# An antibody interface on a DUF4275 family protein

This site on a DUF4275 family protein from an unclassified Exiguobacterium mixes charged side chains with exposed hydrophobic ones. An antibody Fv must cover the greasy surface while compensating any charges it removes from water. All structures and binding outcomes here are computed, and none comes from an assay.

Target: MEQLIRQLTFKRVGVTLVESGGRLLRERWRNTFLDEGRQVRPFLWEQLLESDVKGTKADDAFNRAKTWKCYLFFESSTDIAILDFSQSKLVKRSDFVVWESEYADLYIVDEHMTWTYVVPHEQEYGPYFIKRIKGEPK

Starting Fv: VH: QVQLQQSGGGLVQPGGSMKIFCAASGFTFKFADMDWVRQSPEKGLEWVAEIQNKINDYETYYAESVKGRFTITRDDSKSRMSLQMNSLRAEDTGIYYCSGYTGDVTYWGQGTTVTVSS VL: DIQLTQTPLSLPVSLGDQASISCRSSQSRLIIILIKFLHWYLQKPGQSPKLLIYKASNRASGVPDRFSGSGSGTDFTLKISSVEAEDLGVYFCSQDLGPITFGGGTKLEIK

Predicted structure:
């Protein structure tokens, strides 16, 4: 976690650690962005709804969508954070890559669950950007 | 044990250029973020630059006072970091330390004196 | 950038006295995590800074237990329970959350 926070701080991203709510946040995210037909796969990022916005296109979409209040959560850790991008530099995938395995798969979502930015630990996959509007068919 | 051995430095005229070096041993250099910090009587300890490791694409960051004039680089195969300093000014005079961060502990070199004077 | 303000600038002591040095951060937004990135150094004349306390309260290898660090939020303290001659020098706090910043230093010296 400390390495990630340092990298984000160099990009002027505000980071606030949150003591609880990670389970509830993860469940809301799952209900919004996962394909039910893919739930047999081991990682949340393998279960995502299909998206053609990936790689550097996902970085660009994320930079246009990021706000002063985004949630950060992980595959293997119950830690969560609030991220403030209002004064940040442009970001890219490498700003979110860490050696610590419990933080290596990460998920960013806006306050209202309208989009998510997803960084898998495996370099050949993602990042992914998925946009959803409440009530819209999956 | 961990050693950060510095070299280079000395006297240079204003507007001149200089390159200083930091050679590392005793830890896994490729996993470290590497920094330059300088010390002067007027400003005390002042961060100058950082170069991050390979997983962050060797991203570089500079203090505003040196941006555009200084270039930090690294060579992981030689466990070496360098600072190229161009368009030197009197206010760049000081003792330059290299430091390395591995997530737990920060290591420091012995310091290299850079004097910018006519 | 995070500014660190140290007090006092000079701390005259007698050997055997307790000493206390304060470091205050300008950063209020990252208070909970700053404790993980705040460190203390001792610099003796002609030497580089040497790590004394890391992550606010952990003594570095070889540091005597008369040194202790504490703090939370934006306020951090270094204490020396009984000052010895080898403790004299300039103490710096630092933070390495992003761009590294340092306190202005506190000179521990004999009265």
């Amino acid at each position: 976690m400390e390495q990630l926070i340092r990298q984000l701080t160099f990009k002027r991203v505000g980071v606030t650690l949150v003591e609880s709510g990670g389970r509830l946040l993860r469940e809301r995210w799952r209900n919004t962005f996962l394909d039910e037909g893919r739930q047999v796969r081991p990682f949340l990022w393998e279960q995502l709804l299909e998206s053609d916005v990936k790689g550097t296109k996902a970085d660009d979409a994320f930079n246009r969508a990021k706000t002063w209040k985004c949630y950060l959560f992980f595959e293997s850790s119950t830690d969560i954070a609030i991220l403030d991008f209002s004064q940040s530099k442009l970001v890219k995938r490498s700003d979110f890559v860490v050696w610590e395995s419990e933080y290596a798969d990460l998920y960013i979502v806006d306050e209202h669950m309208t989009w998510t930015y997803v960084v898998p630990h495996e370099q050949e996959y993602g990042p992914y950007f998925i946009k959803r509007i409440k009530g819209e068919p999956k | 044990q961990v050693q950060l051995q510095q070299s280079g430095g000395g006297l240079v005229q204003p507007g001149g250029s200089m390159k200083i070096f930091c050679a590392a041993s005793g830890f896994t250099f490729k996993f470290a973020d590497m920094d330059w910090v300088r010390q002067s009587p007027e400003k005390g300890l002042e961060w100058v630059a950082e170069i991050q490791n390979k997983i962050n694409d060797y991203e570089t960051y500079y203090a505003e006072s040196v941006k555009g004039r200084f270039t930090i680089t690294r060579d992981d195969s030689k466990s070496r970091m360098s600072l190229q300093m161009n368009s030197l000014r009197a206010e760049d005079t000081g003792i330059y330390y290299c430091s390395g961060y591995t997530g737990d502990v920060t290591y420091w070199g012995q310091g290299t004196t850079v004097t910018v004077s006519s | 950038d995070i500014q660190l303000t140290q007090t006092p600038l000079s701390l005259p002591v007698s050997l055997g006295d307790q000493a206390s040095i304060s470091c205050r951060s300008s950063q209020s937004r990252l208070i909970i995590i700053l404790i993980k990135f705040l460190h203390w150094y001792l610099q003796k004349p002609g030497q580089s800074p040497k790590l004394l306390i890391y992550k606010a309260s952990n003594r570095a290898s070889g540091v005597p237990d008369r040194f202790s660090g504490s703090g939370s939020g934006t306020d951090f303290t270094l204490k020396i329970s009984s000052v010895e001659a080898e403790d004299l020098g300039v103490y710096f706090c630092s933070q390495d959350l992003g761009p590294i910043t340092f306190g202005g230093g506190t000179k521990l010296e004999i009265k």

Numbering is sequential along each chain. H: and L: mark the antibody's heavy and light chains, and unprefixed residues belong to the target. Each trial edits the parent sequence, meaning the best design so far.

## CDR-H2 and the light-chain loops

Trial 1. What do H:I55P and L:I32T do to the starting design?

Result: Predicted binding is improved, and both edits enter the parent sequence. H:I55 rests against V97, V98 and W99, whereas proline only grazes S94 and V97. Either residue at L:32 makes marginal contact, while L:K36 gains packing on L17. These contacts do not clearly explain the gain.

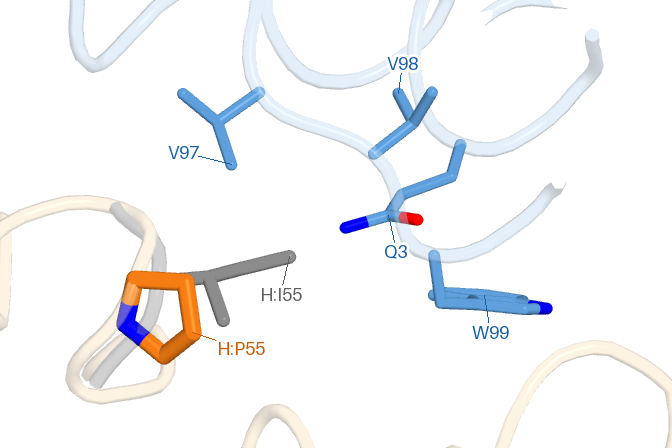
H:I55P (old side chain gray, new orange) with target Q3, V97, V98 and W99 (blue). These views use one predicted model apiece and draw its polar contacts as dashes; the description keeps to bonds found in a majority of the models.

Trial 2. How does the design fare with H:D57Y and L:P99V?

Result: There is a large predicted loss, so neither is kept. In the parent sequence, H:D57 forms a salt bridge with K92 and L:P99 lies against F10. Tyrosine cannot supply that charge, but the variant has no reliably modelled placement, leaving the cause uncertain.

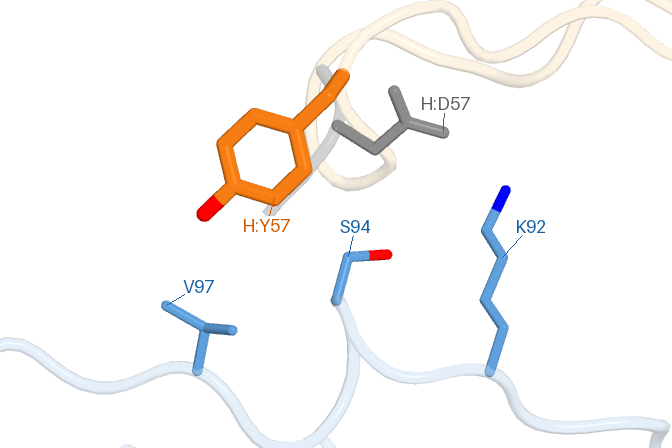
H:D57Y with target K92, S94 and V97.

Trial 3. What follows from L:R29K, L:K55R and L:P99Y?

Result: The variant greatly underperforms in silico and is dropped. Position L:29 has no stable contact either way. Arginine at L:55 loses lysine's salt bridge with E2 despite keeping the charge. L:Y99 meets F10 and hydrogen-bonds to K89, but H:W47 loses F10, suggesting that the added ring disturbs local packing.

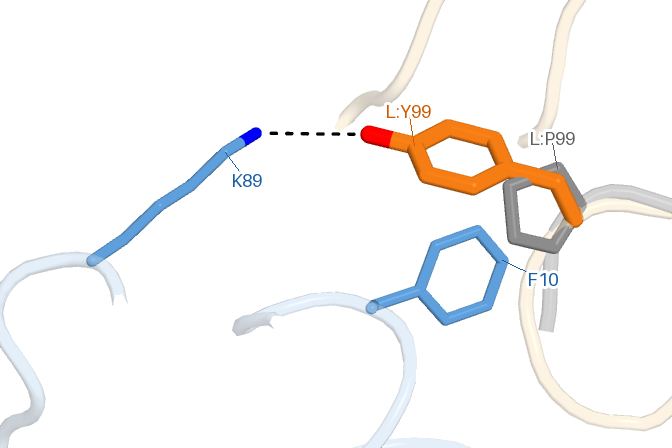
L:P99Y with target F10 and K89.

## Around the target's N-terminal helix

Trial 4. What is the effect of H:E50Y, H:E59F and L:F37L?

Result: Predicted binding is sharply reduced, and the parent sequence stands. The new aromatic rings touch the target but forfeit the salt bridges from H:E50 to R6 and from H:E59 to K11 and K92. Leucine at L:37 keeps E2 but loses I5 and R6. Lost charge pairing and thinner packing may both contribute.

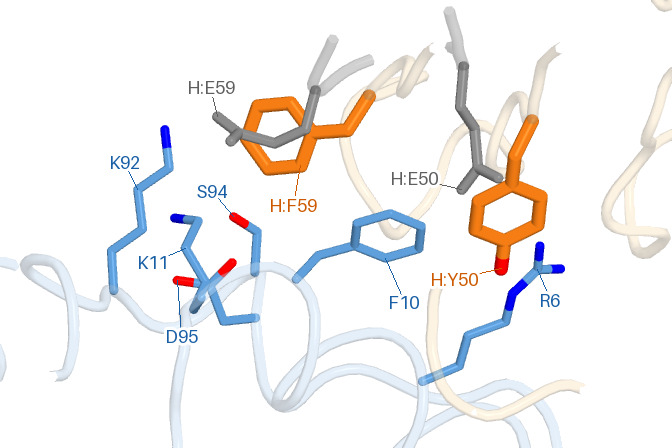
H:E59F and H:E50Y with target residues including R6, F10, K11 and K92.

Trial 5. What happens with H:Y101L and L:D96N?

Result: This design is predicted to bind more tightly and becomes the parent sequence. Position H:101 still packs against R6, and L:96 keeps its backbone hydrogen bond to it. L:K36 gains a salt bridge with E2, so the benefit may be indirect. Neither edit can be credited alone.

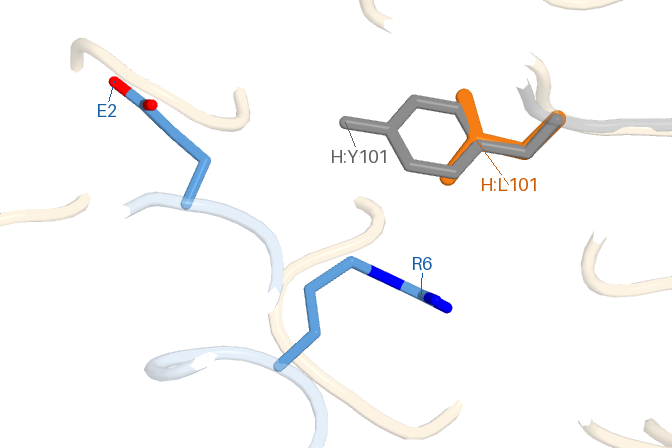
H:Y101L with target E2 and R6.

Trial 6. How does a design with H:E50L and L:G98F compare?

Result: Predicted binding is essentially unchanged, and the parent sequence stays. R6 loses its salt bridge with H:E50 and its backbone hydrogen bond with L:G98. Both new side chains lie against F10, so hydrophobic contact may offset the lost polar bonds.

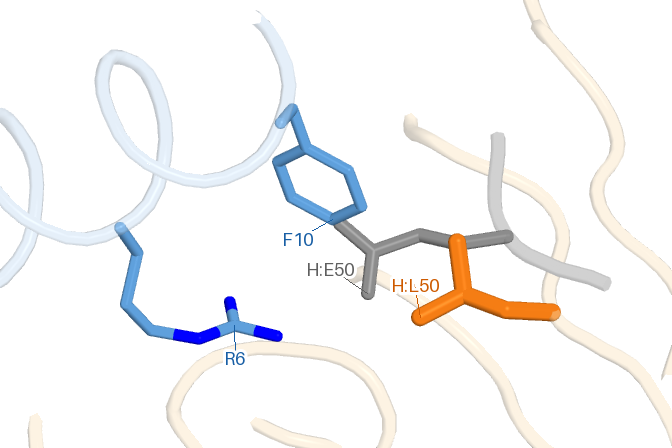
H:E50L with target R6 and F10.

Trial 7. What comes of H:N56H, H:E59I and L:N96A?

Result: The set is computed to be strongly unfavorable and is discarded. Histidine hydrogen-bonds to Q7 but lacks asparagine's bonds to Q3 and the backbone of S94 and V97. Isoleucine gives up the K11 and K92 salt bridges. Since L:A96 retains the backbone bond to R6, the heavy-chain edits seem the likelier cause.

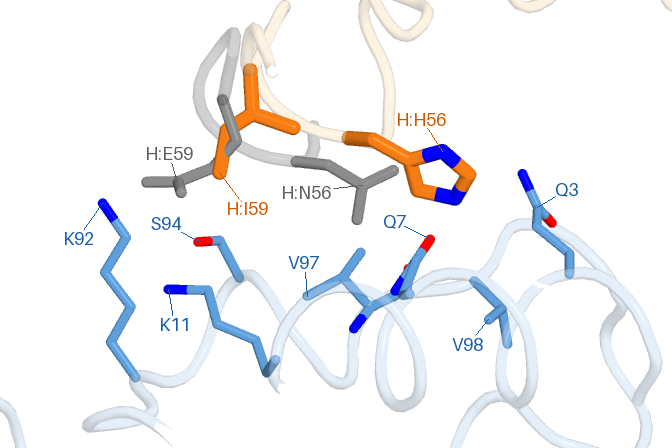
H:N56H and H:E59I with target residues including Q3, Q7, K11 and K92.

Trial 8. What do L:T32I and L:G98A do together?

Result: Predicted binding is greatly reduced, and neither edit is kept. Isoleucine loses threonine's contact with T16. Alanine trades glycine's backbone bond to R6 for contact with T9 and F10, while L:P99 loses F10 and L:K36 loses E2. Small edits may thus shift their neighbors in both loops.

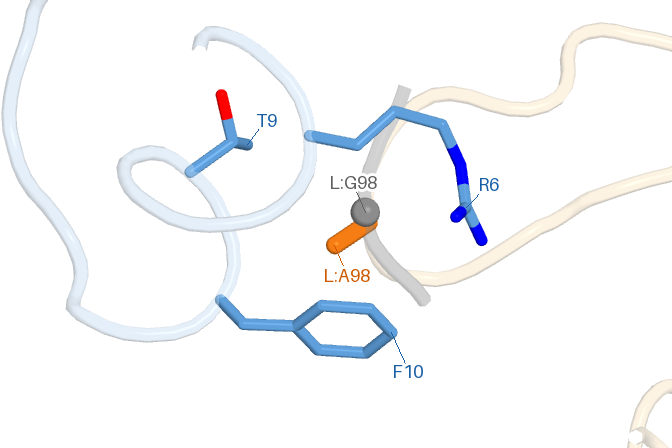
L:G98A with target R6, T9 and F10.

Trial 9. How does the design respond to H:E50R, L:F37V and L:G98V?

Result: It is predicted to bind far more weakly and is set aside. All three original residues contact R6. Arginine at H:50 could repel it, and valine at L:37 offers less surface than phenylalanine, but the modelled complex is too uncertain to confirm either idea.

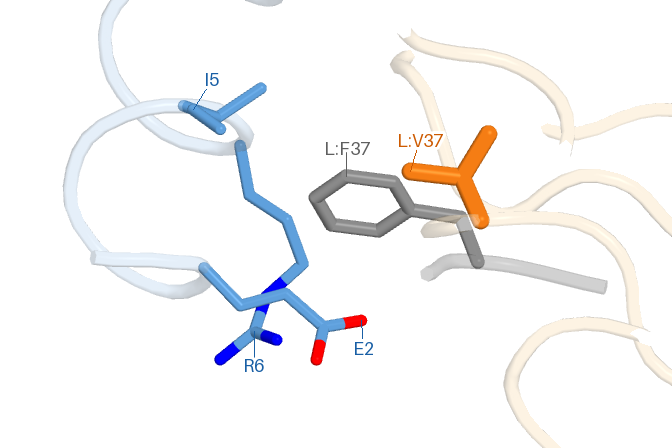
L:F37V with target E2, I5 and R6.

## The flanking strand and loop

Trial 10. What happens when H:P55I accompanies L:G98A?

Result: The pair underperforms in silico and is dropped. Isoleucine restores the packing on V97, V98 and W99 that proline lacks. As in trial 8, the backbone bond from L:98 to R6 disappears along with the L:P99 contact on F10, which may outweigh the restored packing.

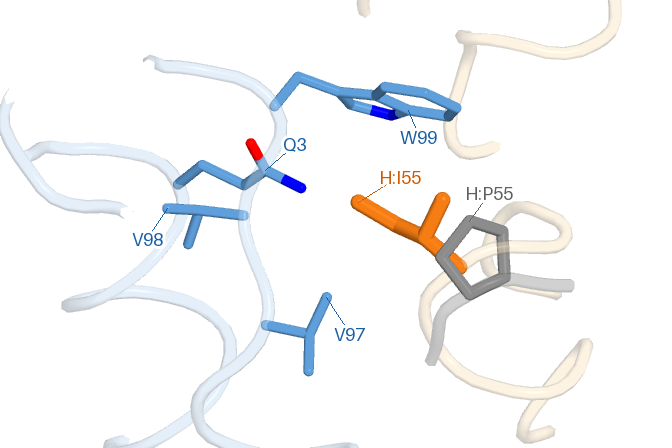
H:P55I with target Q3, V97, V98 and W99.

Trial 11. What is the effect of H:Y58N and L:T32I?

Result: Predicted binding is about the same, so the parent sequence remains. Position H:58 makes no lasting contact either way, and L:I32 leaves T16 and merely brushes L17. H:N56 loses three hydrogen-bond partners' support at no evident cost. This outcome suggests that L:T32I alone does not explain trial 8.

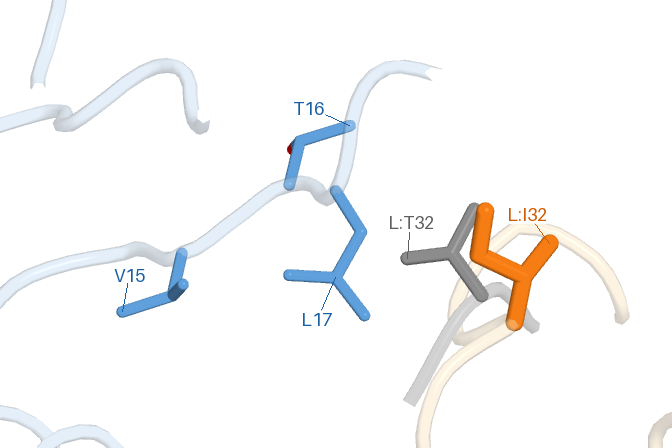
L:T32I with target V15, T16 and L17.

Trial 12. Where do H:N56E, L:T32N and L:F37H lead?

Result: They bring a large predicted loss and are discarded. Glutamate at H:56 loses the bonds to Q7 and the target backbone, and places negative charge near D95. Histidine at L:37 loses I5 and R6. L:N32 exchanges T16 packing for a hydrogen bond to the L17 backbone, apparently too little compensation.

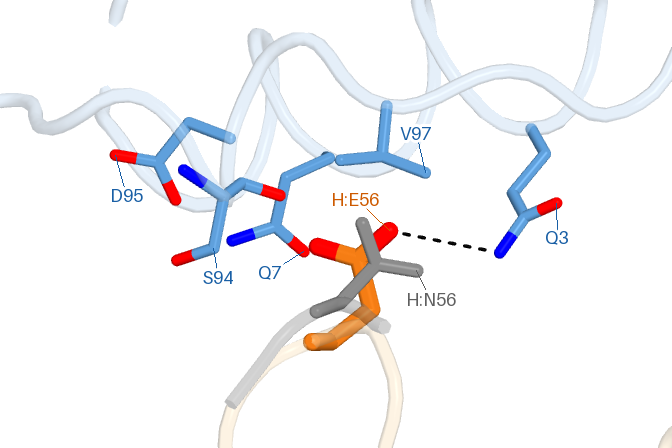
H:N56E with target Q3, Q7, S94, D95 and V97.

Trial 13. How do H:D57M and L:T32S fare?

Result: The pair is computed to be unfavorable and is not kept. Methionine touches S94 but cannot replace aspartate's salt bridge with K92. Serine, lacking threonine's methyl group, only skims V15 and T16. L:K36 also loses E2, so weaker charge pairing is a plausible cause.

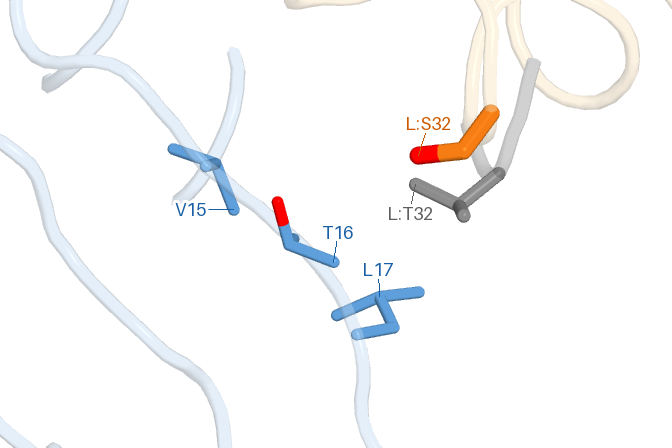
L:T32S with target V15, T16 and L17.

Trial 14. What follows from H:D33G, H:N56D and L:I100L?

Result: Predicted binding is much reduced, and the parent sequence stands. Glycine removes a carboxylate that pairs with R6, and aspartate at H:56 may repel D95. The original L:I100 hardly reaches R6. With no dependable model of the new complex, these explanations remain tentative.

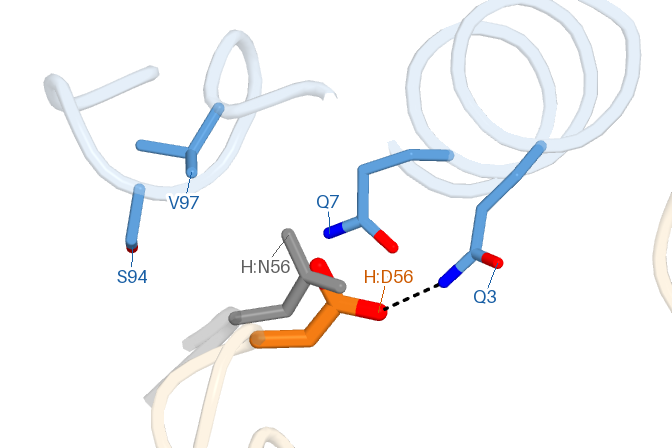
H:N56D with target Q3, Q7, S94 and V97.

Trial 15. What do H:F31K, H:P55I and L:R29S do?

Result: They yield a predicted gain, and all enter the parent sequence. Unlike phenylalanine, H:K31 lies against W99, plausibly because lysine's long, positively tipped chain suits an indole ring. H:I55 again covers V97, V98 and W99, and H:N53 gains a hydrogen bond to W99. Position L:29 still lacks a stable contact. Fuller enclosure of W99 may explain the gain, though no edit is isolated.

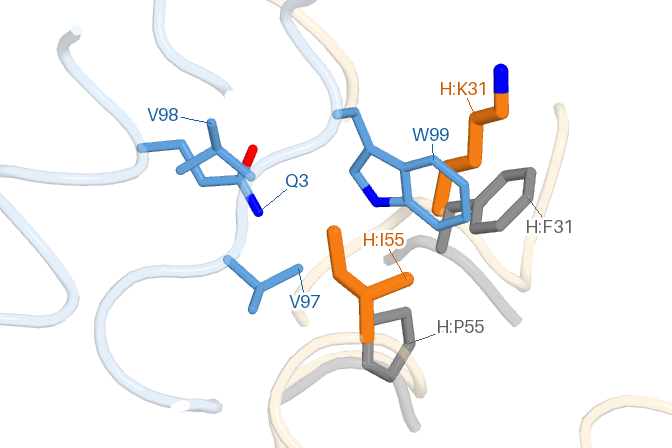
H:P55I and H:F31K with target Q3, V97, V98 and W99.

Trial 16. What happens with H:Q52N and H:I55K?

Result: The variant is predicted to bind more weakly and is dropped. The shorter H:N52 loses faint contacts with Q7 and F10. Lysine at H:55 keeps V97 and W99 but misses V98, and H:D57 loses its salt bridge with K92. CDR-H2 may therefore sit less snugly.

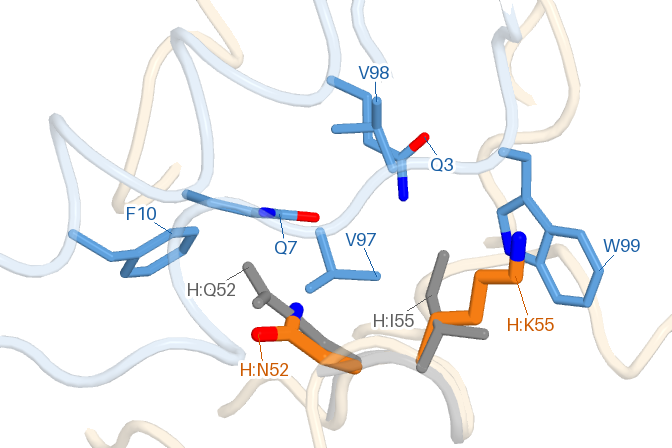
H:I55K and H:Q52N with target residues including Q7, F10, V97, V98 and W99.

## The whole interface

The best design comes from trial 15 and far outperforms the start in silico. It carries H:F31K, H:Y101L, L:R29S, L:I32T and L:D96N, with H:55 back to isoleucine.

Final Fv: VH: QVQLQQSGGGLVQPGGSMKIFCAASGFTFKKADMDWVRQSPEKGLEWVAEIQNKINDYETYYAESVKGRFTITRDDSKSRMSLQMNSLRAEDTGIYYCSGLTGDVTYWGQGTTVTVSS VL: DIQLTQTPLSLPVSLGDQASISCRSSQSSLITILIKFLHWYLQKPGQSPKLLIYKASNRASGVPDRFSGSGSGTDFTLKISSVEAEDLGVYFCSQNLGPITFGGGTKLEIK

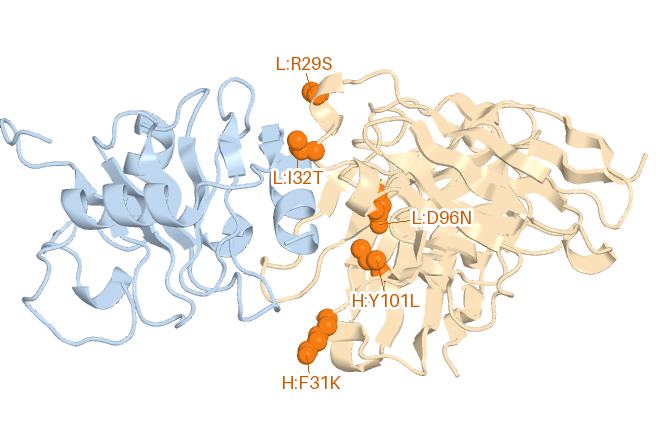
The final complex, with the target pale blue, the binder pale orange and side chains that differ from the start as orange spheres.

The predictions favor complementary charges around hydrophobic contacts. Acidic H:D33 and H:E50 meet R6, H:D57 and H:E59 meet K92, and H:E59 also reaches K11. Basic L:K36 and L:K55 pair with E2. The rings of H:W47, H:Y61 and L:P99 surround F10, while L:F37 spans E2, I5 and R6. On the flanks, H:K31, H:N53 and H:I55 enclose W99, neutral H:N56 bonds to Q7, and L:T32 meets T16 and L17.

Because edits always come in groups, the cautions are inferences. The predictions disfavor removing the acids at H:33, H:57 or H:59, placing an acid or histidine at H:56, shrinking L:F37 and replacing L:P99. They generally favor keeping H:E50 and L:G98, although leucine and phenylalanine together are tolerated there, both resting against F10.